Target, a putative nucleotidyltransferase with an HDIG domain from Deinococcus: MSMGEDDLAQAHLRFVERLAADQRTSELREAELRVLGLALEARDRETKGHTDRVAALATQMAQTMCWSPSQTRALRWGAYLHDIGKIAIPDAVLLKPGPLDADEWAVMRGHVEEGMKFASVLGFLPETALDVVRDHHERWNGQGYPAGKAGREISLAGRVFTLCDVYDALTSARPYKAAWSPEAALREIAAQAGKHFDPVLAGVLVELLHDGGGPAHWASLS

Starting design, a 64-residue minibinder: GADTLTLEEIAALLRKDPSPVAKLALRIVETLMANPPLRDERTVKVFQIIHRELKAVARRFFGQ

The two are predicted to dock like this:
């Protein structure tokens, strides 16, 4: 009988140790994925901090929607990797000063499929992270790429990420574009609800950033 | 370390790194080596940065 108590204590200790090891592994993988994301940001000449800001906003969205910690982490990992396929885009296209022609756009759009090839090498990526890479250029009205998915054909993670990415793009200064105010960016997002964006999720983002925390009724959307 | 590495040298260093993300970086470097039209100076610099920063992450987590 005393052996049963020692066995339970050892089982509990092993369980706690496994949880700690899983957490360390997740933290290590996240730190490494962030390294890739920041390197890609530097090559793309994105606004400094874009990757981290979008990952943080996506985390806030997921938390407002009551996603689990693991789903929230997967969304964040997708945010770090969403543009990895741009490695395959030649500088002449990626960094062209001025508008791309039709052939150059076909090359640029290829970064989504190239990104899926690279991301699939990792074997540890959850499907939610792959959904961000796959879907982050799809549009709610079906006018996006690469598949032209419409509505709920677009993964939930892709629909959430697109909002965060566009919001950061609107509120960030570029060499040829002044940053919009948060209020102007939210008006644009609301105006594009049902077109570029999932109208329900656009509402969630607007409430989150307008109110600073989102009301309880948004919890039912998760 | 080295200030300027070739893609071949970066690949050799990445093969020694047990990190799963280094495996992805290695796959990308091998793709560049097999497809010269995709190889450019900016992309090589990105992978020199990635190698250095992955080592820095390892130092933070393992005290190396």
């Amino acid at each position: 009988m005393s052996m049963g108590e020692d066995d339970l204590a050892q089982a509990h200790l092993r369980f706690v140790e496994r949880l700690a090891a899983d957490q360390r592994t997740s933290e290590l993988r996240e730190a490494e994925l962030r390294v890739l994301g920041l390197a890609l940001e530097a090559r793309d000449r994105e606004t400094k901090g874009h990757t981290d800001r979008v990952a943080a906003l996506a985390t806030q969205m997921a938390q407002t929607m009551c996603w689990s910690p693991s789903q929230t982490r997967a969304l964040r990992w997708g945010a770090y990797l969403h543009d990895i396929g741009k490695i395959a885009i030649p500088d002449a296209v990626l960094l062209k000063p001025g508008p791309l022609d039709a052939d150059e756009w076909a090359v640029m759009r290829g970064h989504v499929e190239e990104g899926m090839k690279f991301a699939s090498v990792l074997g540890f990526l959850p499907e939610t992270a792959l959904d961000v890479v796959r879907d982050h250029h799809e549009r709610w009205n079906g006018q996006g790429y690469p598949a032209g998915k419409a509505g709920r054909e677009i993964s939930l993670a892709g629909r959430v990420f697109t909002l965060c990415d566009v919001y950061d793009a609107l509120t960030s200064a570029r060499p040829y574009k002044a940053a919009w105010s948060p209020e102007a960016a939210l008006r644009e997002i609301a105006a594009q609800a049902g077109k570029h964006f999932d109208p329900v999720l656009a509402g969630v983002l607007v409430e989150l950033l307008h109110d600073g925390g989102g009301p309880a009724h948004w919890a039912s959307l998760s | 370390g080295a200030d300027t590495l070739t893609l071949e040298e970066i690949a050799a260093l990445l093969r020694k790194d047990p990190s799963p993300v280094a495996k992805l970086a290695l796959r990308i470097v091998e793709t560049l080596m097999a497809n010269p039209p995709l190889r450019d100076e900016r992309t090589v610099k990105v992978f020199q940065i990635i190698h250095r920063e992955l080592k820095a992450v390892a130092r933070r987590f393992f005290g190396q």

The site is mostly helical. The target offers a nonpolar patch around L36, I84, I87, F118, V121, L122 and F124, a stretch from R24 to R43 that mixes charged and aliphatic residues, and an edge running from A88 to D91. The binder's second helix meets the patch through P20, V21, L24, R27 and I28. Its third helix follows the mixed stretch, and the loop between them lies along the edge.

All structures and effects on binding described here are computed predictions, with no experiment behind them. Mutations are always in the binder, and each step is made on and compared with the working design, the best variant so far.

Step 1, V21→N/I28→F, is predicted to be deleterious. In the starting design, V21 lies against target E32, L33, L36 and F124, and I28 against target I84, I87 and F118. The variant cannot be placed reliably. Asparagine may be too polar for the first site, or phenylalanine too bulky for the second, and neither is kept.

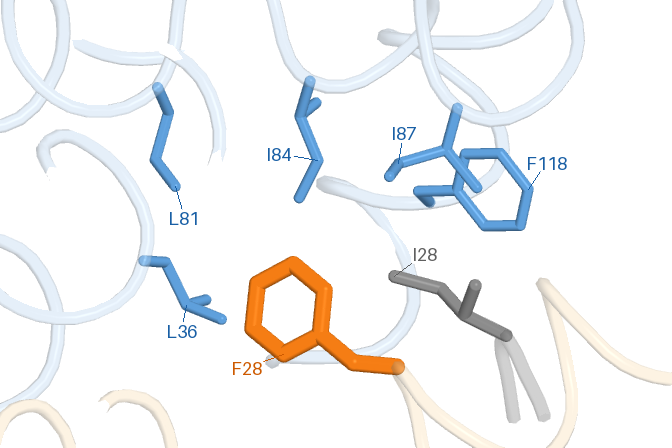
I28→F overlaid on the earlier pose, with the old side chain in gray, the new one in orange and target L36, L81, I84, I87 and F118 in blue. Dashes in these pictures mark polar contacts in a single prediction; the text counts only contacts that most of the models share.

Step 2 makes L24→V/F47→R, and the prediction is harmful. L24 reaches among target L36, I84, F118 and L122, while F47 covers target I87. With no dependable model of the new complex, the cause is inferred: valine may fall short of these partners, and arginine would put a charge against a hydrocarbon surface. The starting design stays.

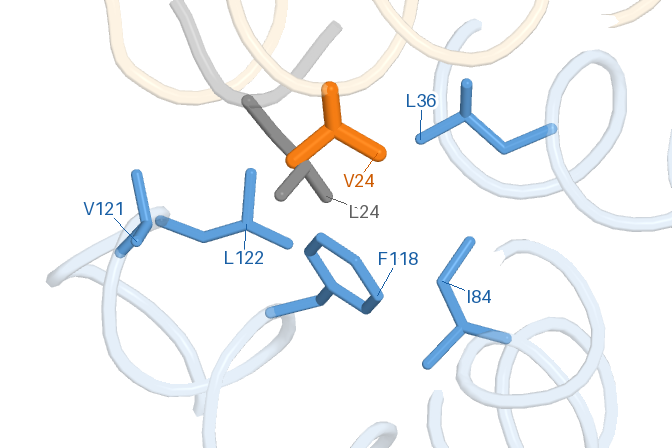
L24→V among target L36, I84, F118, V121 and L122.

In step 3, I49→R alone is predicted to be deleterious. I49 has no consistent contact with the target, and the variant's placement is uncertain, so the contacts do not explain the result. The working design is unchanged.

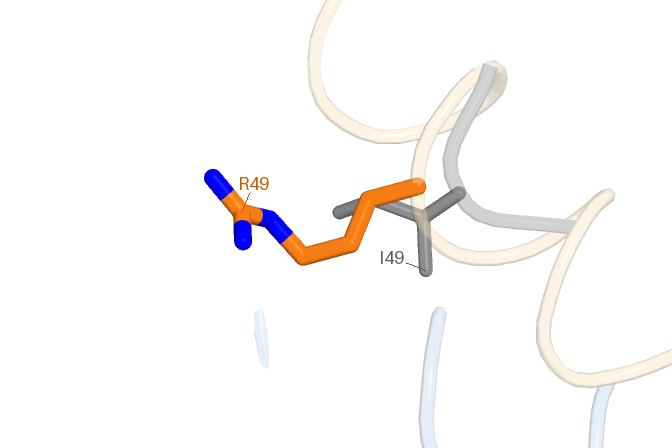
I49→R overlaid on the earlier pose, with no target residue near enough to draw.

For step 4, K23→I/R60→K, the predicted effect is neutral. Position 23 only grazes target V121, whether as lysine or isoleucine, and R60's faint contact with target A31 fades with lysine. Both positions seem too peripheral to matter much. The pair is not carried forward.

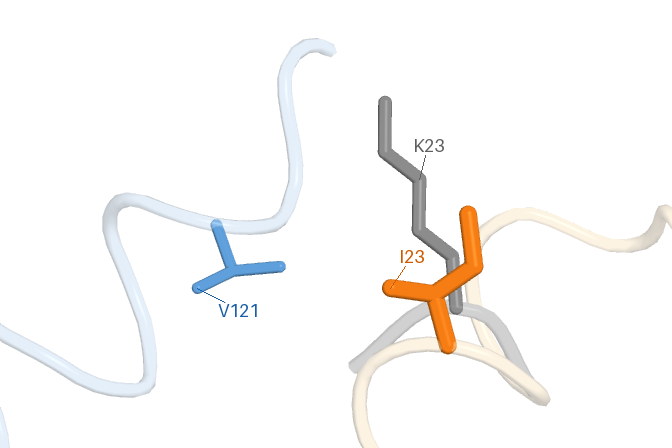
K23→I beside target V121.

Step 5 combines V21→I/I49→R and is predicted to be strongly beneficial. Of valine's former target partners, I21 retains only E32, and R49 brushes target A42. Binder S19 loses its hydrogen bond to target E32, while binder L24 and I28 lose touch with target L36 and I84, respectively. These contacts do not account for the gain. The variant differs from that of step 3 only at position 21, so isoleucine makes the difference when R49 is present, though whether the arginine adds anything is unknown. Both mutations enter the working design.

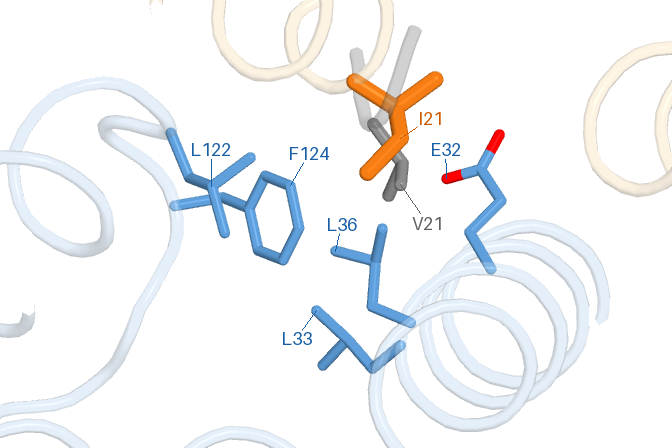
V21→I with target E32, L33, L36, L122 and F124.

Step 6, I21→L/F61→R, is predicted to be very harmful. I21 rests against target E32, and F61 against target E27, L28 and A31. No trustworthy arrangement emerges for the variant. Leucine's different branching may fit poorly, or arginine may be a poor substitute for the ring despite the acidic E27 nearby. The pair is dropped.

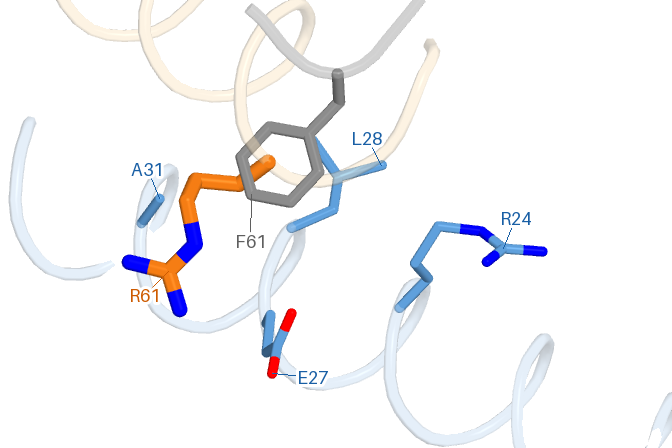
F61→R overlaid on the earlier pose, near target R24, E27, L28 and A31.

Step 7 introduces I28→L, with a strongly deleterious prediction. I28 sits against target I87 and F118, whereas the leucine variant has no well-defined position on the target. The two side chains match in size and are similarly nonpolar, which suggests that shape matters in this background. The working design keeps isoleucine.

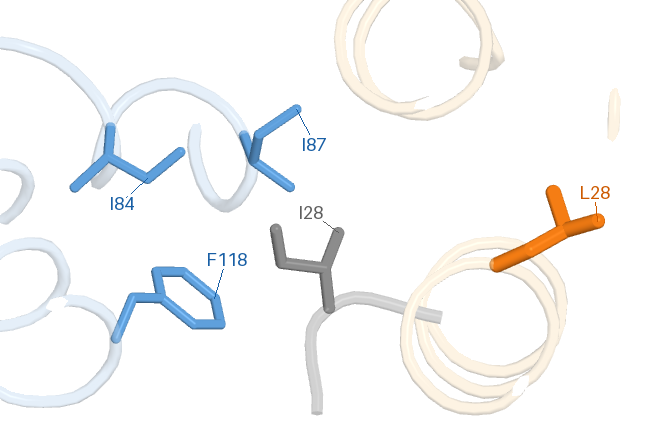
I28→L overlaid on the earlier pose, with target I84, I87 and F118.

At step 8, L54→T/R60→K is predicted to do considerable harm. L54 spans target E32 and V35, but threonine reaches only V35, and K60 again gives up the light contact with target A31. Since R60→K belonged to a neutral pair in step 4, the shorter, more polar threonine is the likelier cause, although it is not tested alone. Neither is retained.

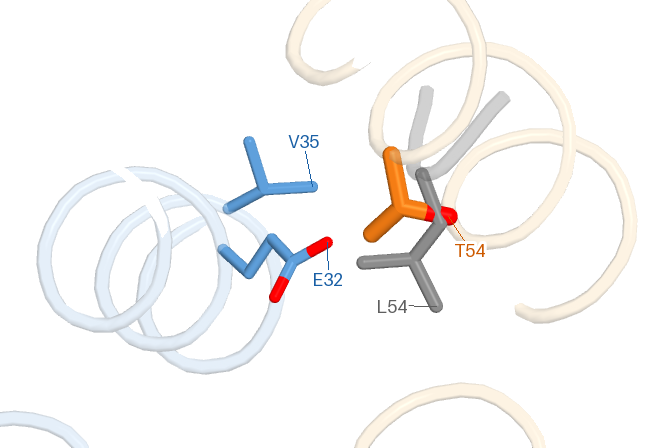
L54→T next to target E32 and V35.

Step 9 is V57→Y, predicted to be highly deleterious. V57 faces target A31, whose small side chain lets the helices approach closely. The variant cannot be positioned with confidence, plausibly because a tyrosine ring has no room there. Valine stays.

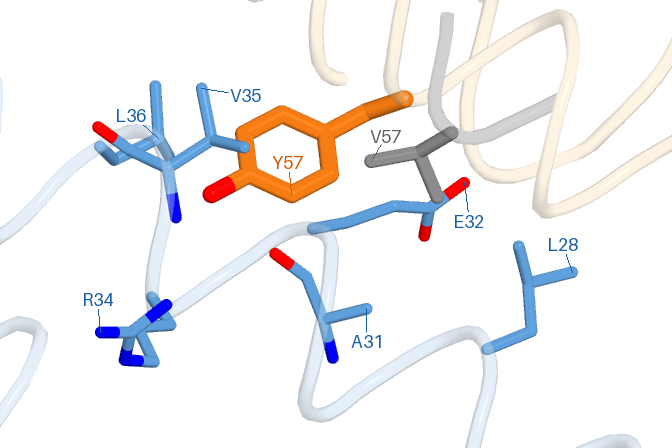
V57→Y overlaid on the earlier pose, among target L28, A31, E32, R34, V35 and L36.

In step 10, D40→S is predicted to be very helpful. In the binder's loop, D40 presses against target D91, bringing two negative charges together. Serine instead forms a hydrogen bond to D91, and binder T43 gains one to the same residue. Trading repulsion for hydroxyl donors probably explains the improvement, and S40 joins the working design.

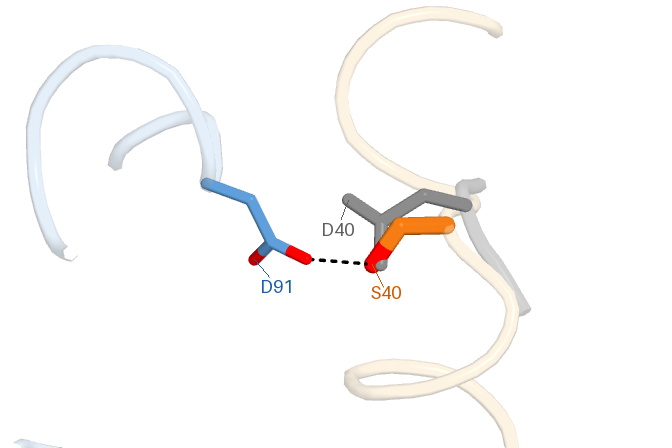
D40→S beside target D91.

Step 11 pairs I28→L/H51→Y, and the prediction is beneficial. Position 28 keeps target F118 and shifts from target I87 to I84, while position 51 has no lasting target contact before or after. Binder I21 and L24 now reach target L36, and L24 also meets target I84. In exchange, binder P20 leaves target L122, and hydrogen bonds disappear between binder R42 and the backbone of target A42 and between binder T43 and target R43.

The second helix appears better seated on the nonpolar patch. Yet the same leucine was predicted to be very harmful in step 7, so its effect seems to depend on context, which now includes both Y51 and S40. Neither new mutation can be credited alone, and both are carried forward.

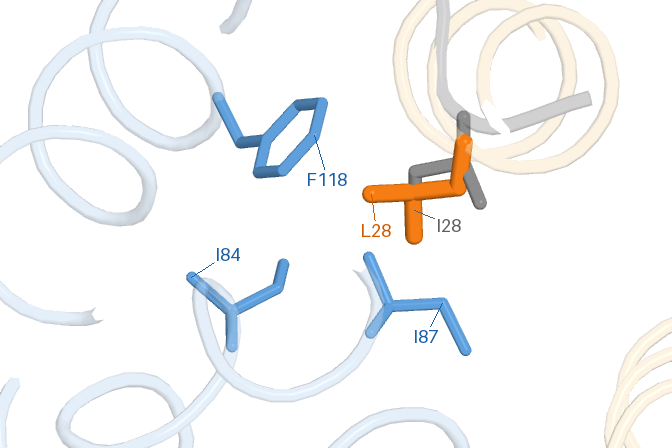
I28→L with target I84, I87 and F118.

For step 12, L24→K/F61→H, the predicted effect is severely deleterious. L24 is surrounded by target L36, I84, F118, V121 and L122. F61 lies against target E27 and L28 and makes a backbone hydrogen bond to target R24. The variant yields no reliable complex. Burying a lysine in so nonpolar a pocket is probably costly, though the histidine may contribute too. Both are discarded.

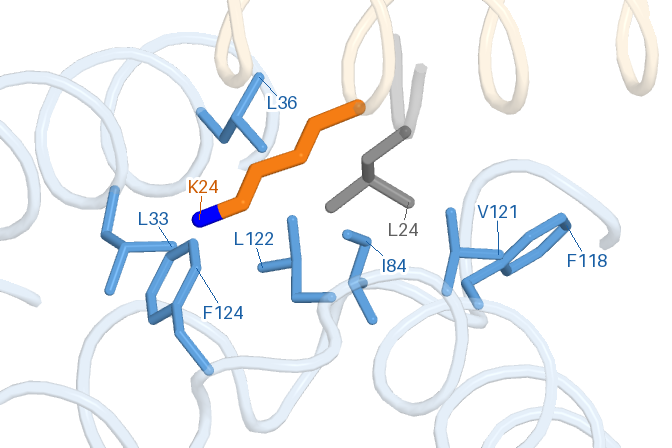
L24→K overlaid on the earlier pose, among target L33, L36, I84, F118, V121, L122 and F124.

Step 13 makes L28→H/E53→I and is predicted to be very harmful. Binder L28 contacts target I84 and F118, and E53 lies along target V35. Where the variant would sit is unclear. A polar imidazole seems ill suited to the nonpolar patch, but its effect cannot be separated from that of E53→I. The working design stands.

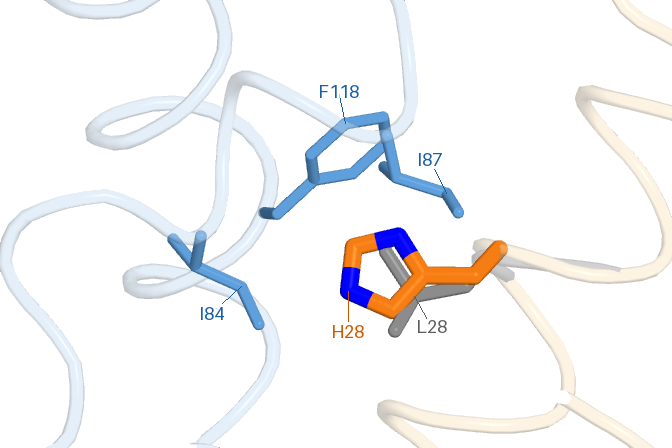
L28→H near target I84, I87 and F118.

Step 14, L38→A/F47→L, is predicted to be harmless, with no clear gain. Binder L38 covers target A88, I89 and P90, of which alanine keeps only A88, while leucine at 47 preserves the contact with target I87. Binder P37 picks up target P90, and binder T43 and V46 reach target I87, although binder R42 loses target R43. Neighbours appear to compensate for the smaller side chains. The pair is not adopted.

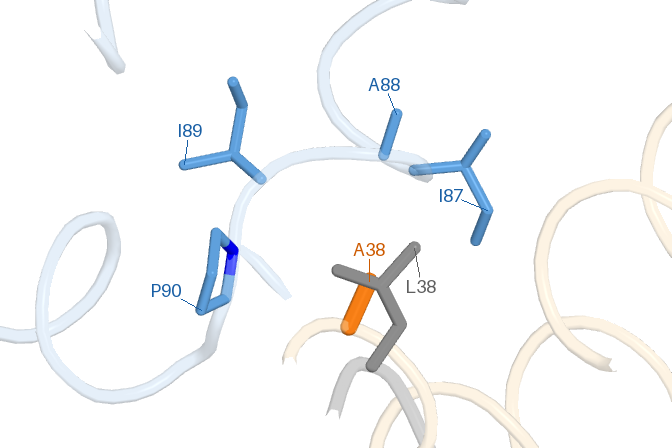
L38→A with target I87, A88, I89 and P90.

At step 15, I21→H/F61→H is predicted to be strongly deleterious. H21 stays against target E32 and gains a hydrogen bond to it, but both it and binder L24 lose target L36. H61 keeps target L28 while losing target E27 and the backbone hydrogen bond to target R24. The new polar bond apparently cannot repay the losses at the two sites, and neither histidine is kept.

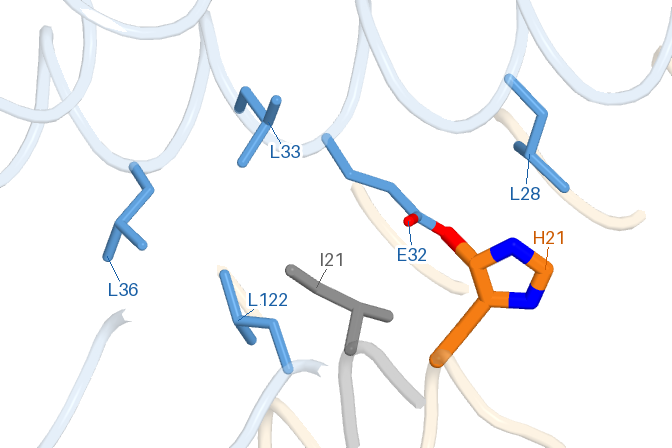
I21→H among target L28, E32, L33, L36 and L122.

Step 16 tries L38→F/F61→R, with a very harmful predicted effect. Phenylalanine makes no stable target contact where leucine covered A88, I89 and P90, and R61 retains only target L28. Binder L32, R42 and F62 lose target I87, L95 and L28, respectively, though R42 regains its hydrogen bond to the backbone of target A42. The interface seems to loosen at both ends, and either mutation could be responsible. The pair is set aside.

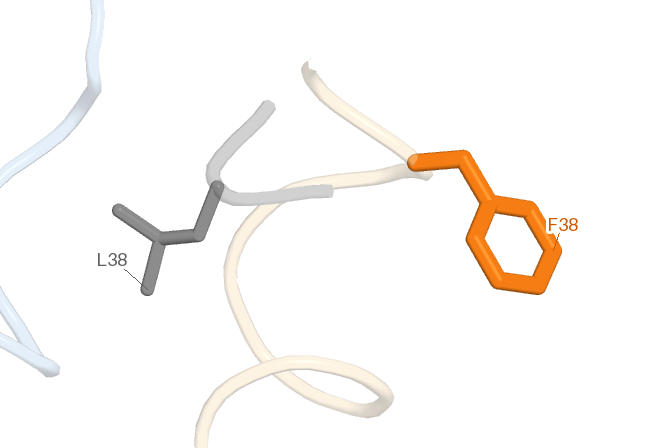
L38→F with the earlier binder overlaid on the new pose and no target residue near enough to draw.

The best design is the one from step 11, which carries V21→I/I28→L/D40→S/I49→R/H51→Y. It is predicted to be far better than the start, and its interface is modelled with confidence.

Final sequence: GADTLTLEEIAALLRKDPSPIAKLALRLVETLMANPPLRSERTVKVFQRIYRELKAVARRFFGQ

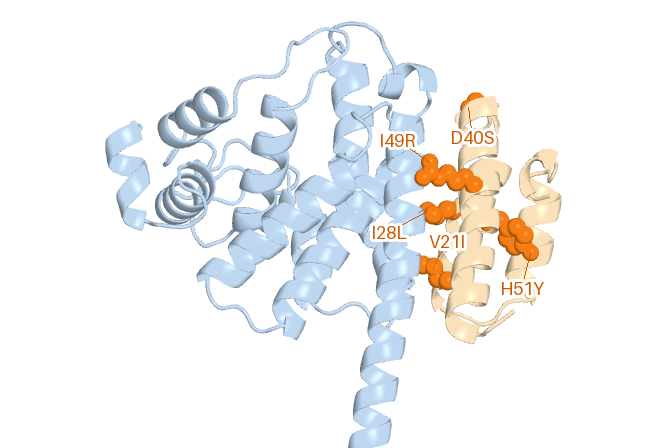
The whole final complex, with the target in pale blue, the binder in pale orange and side chains that differ from the start as orange spheres.

The predictions favor a binder whose second helix presents aliphatic side chains to target L36, I84, F118, V121 and L122. That means isoleucine at 21, leucine at 24, and leucine or isoleucine at 28 depending on the surrounding sequence. Along the third helix, they favor leucine at 54 against target E32 and V35, a compact valine at 57 opposite target A31, and phenylalanine at 61 against target E27 and L28. Every replacement of F61 fares much worse, though always alongside another mutation. Binder R49, which ends up against target L38 and A39, and Y51 are supported only in combination with other changes.

The clearest single preference is at binder position 40, where a small, neutral hydrogen-bond donor suits target D91. Binder positions 23 and 60 appear tolerant, and 38 and 47 accept smaller nonpolar residues together. The predictions argue against an acid next to target D91 and a bulky ring at binder position 57. On the weaker evidence of paired mutations, they also disfavor polar or charged side chains at binder positions 21, 24, 28 and 61, and shorter ones at 24 and 54.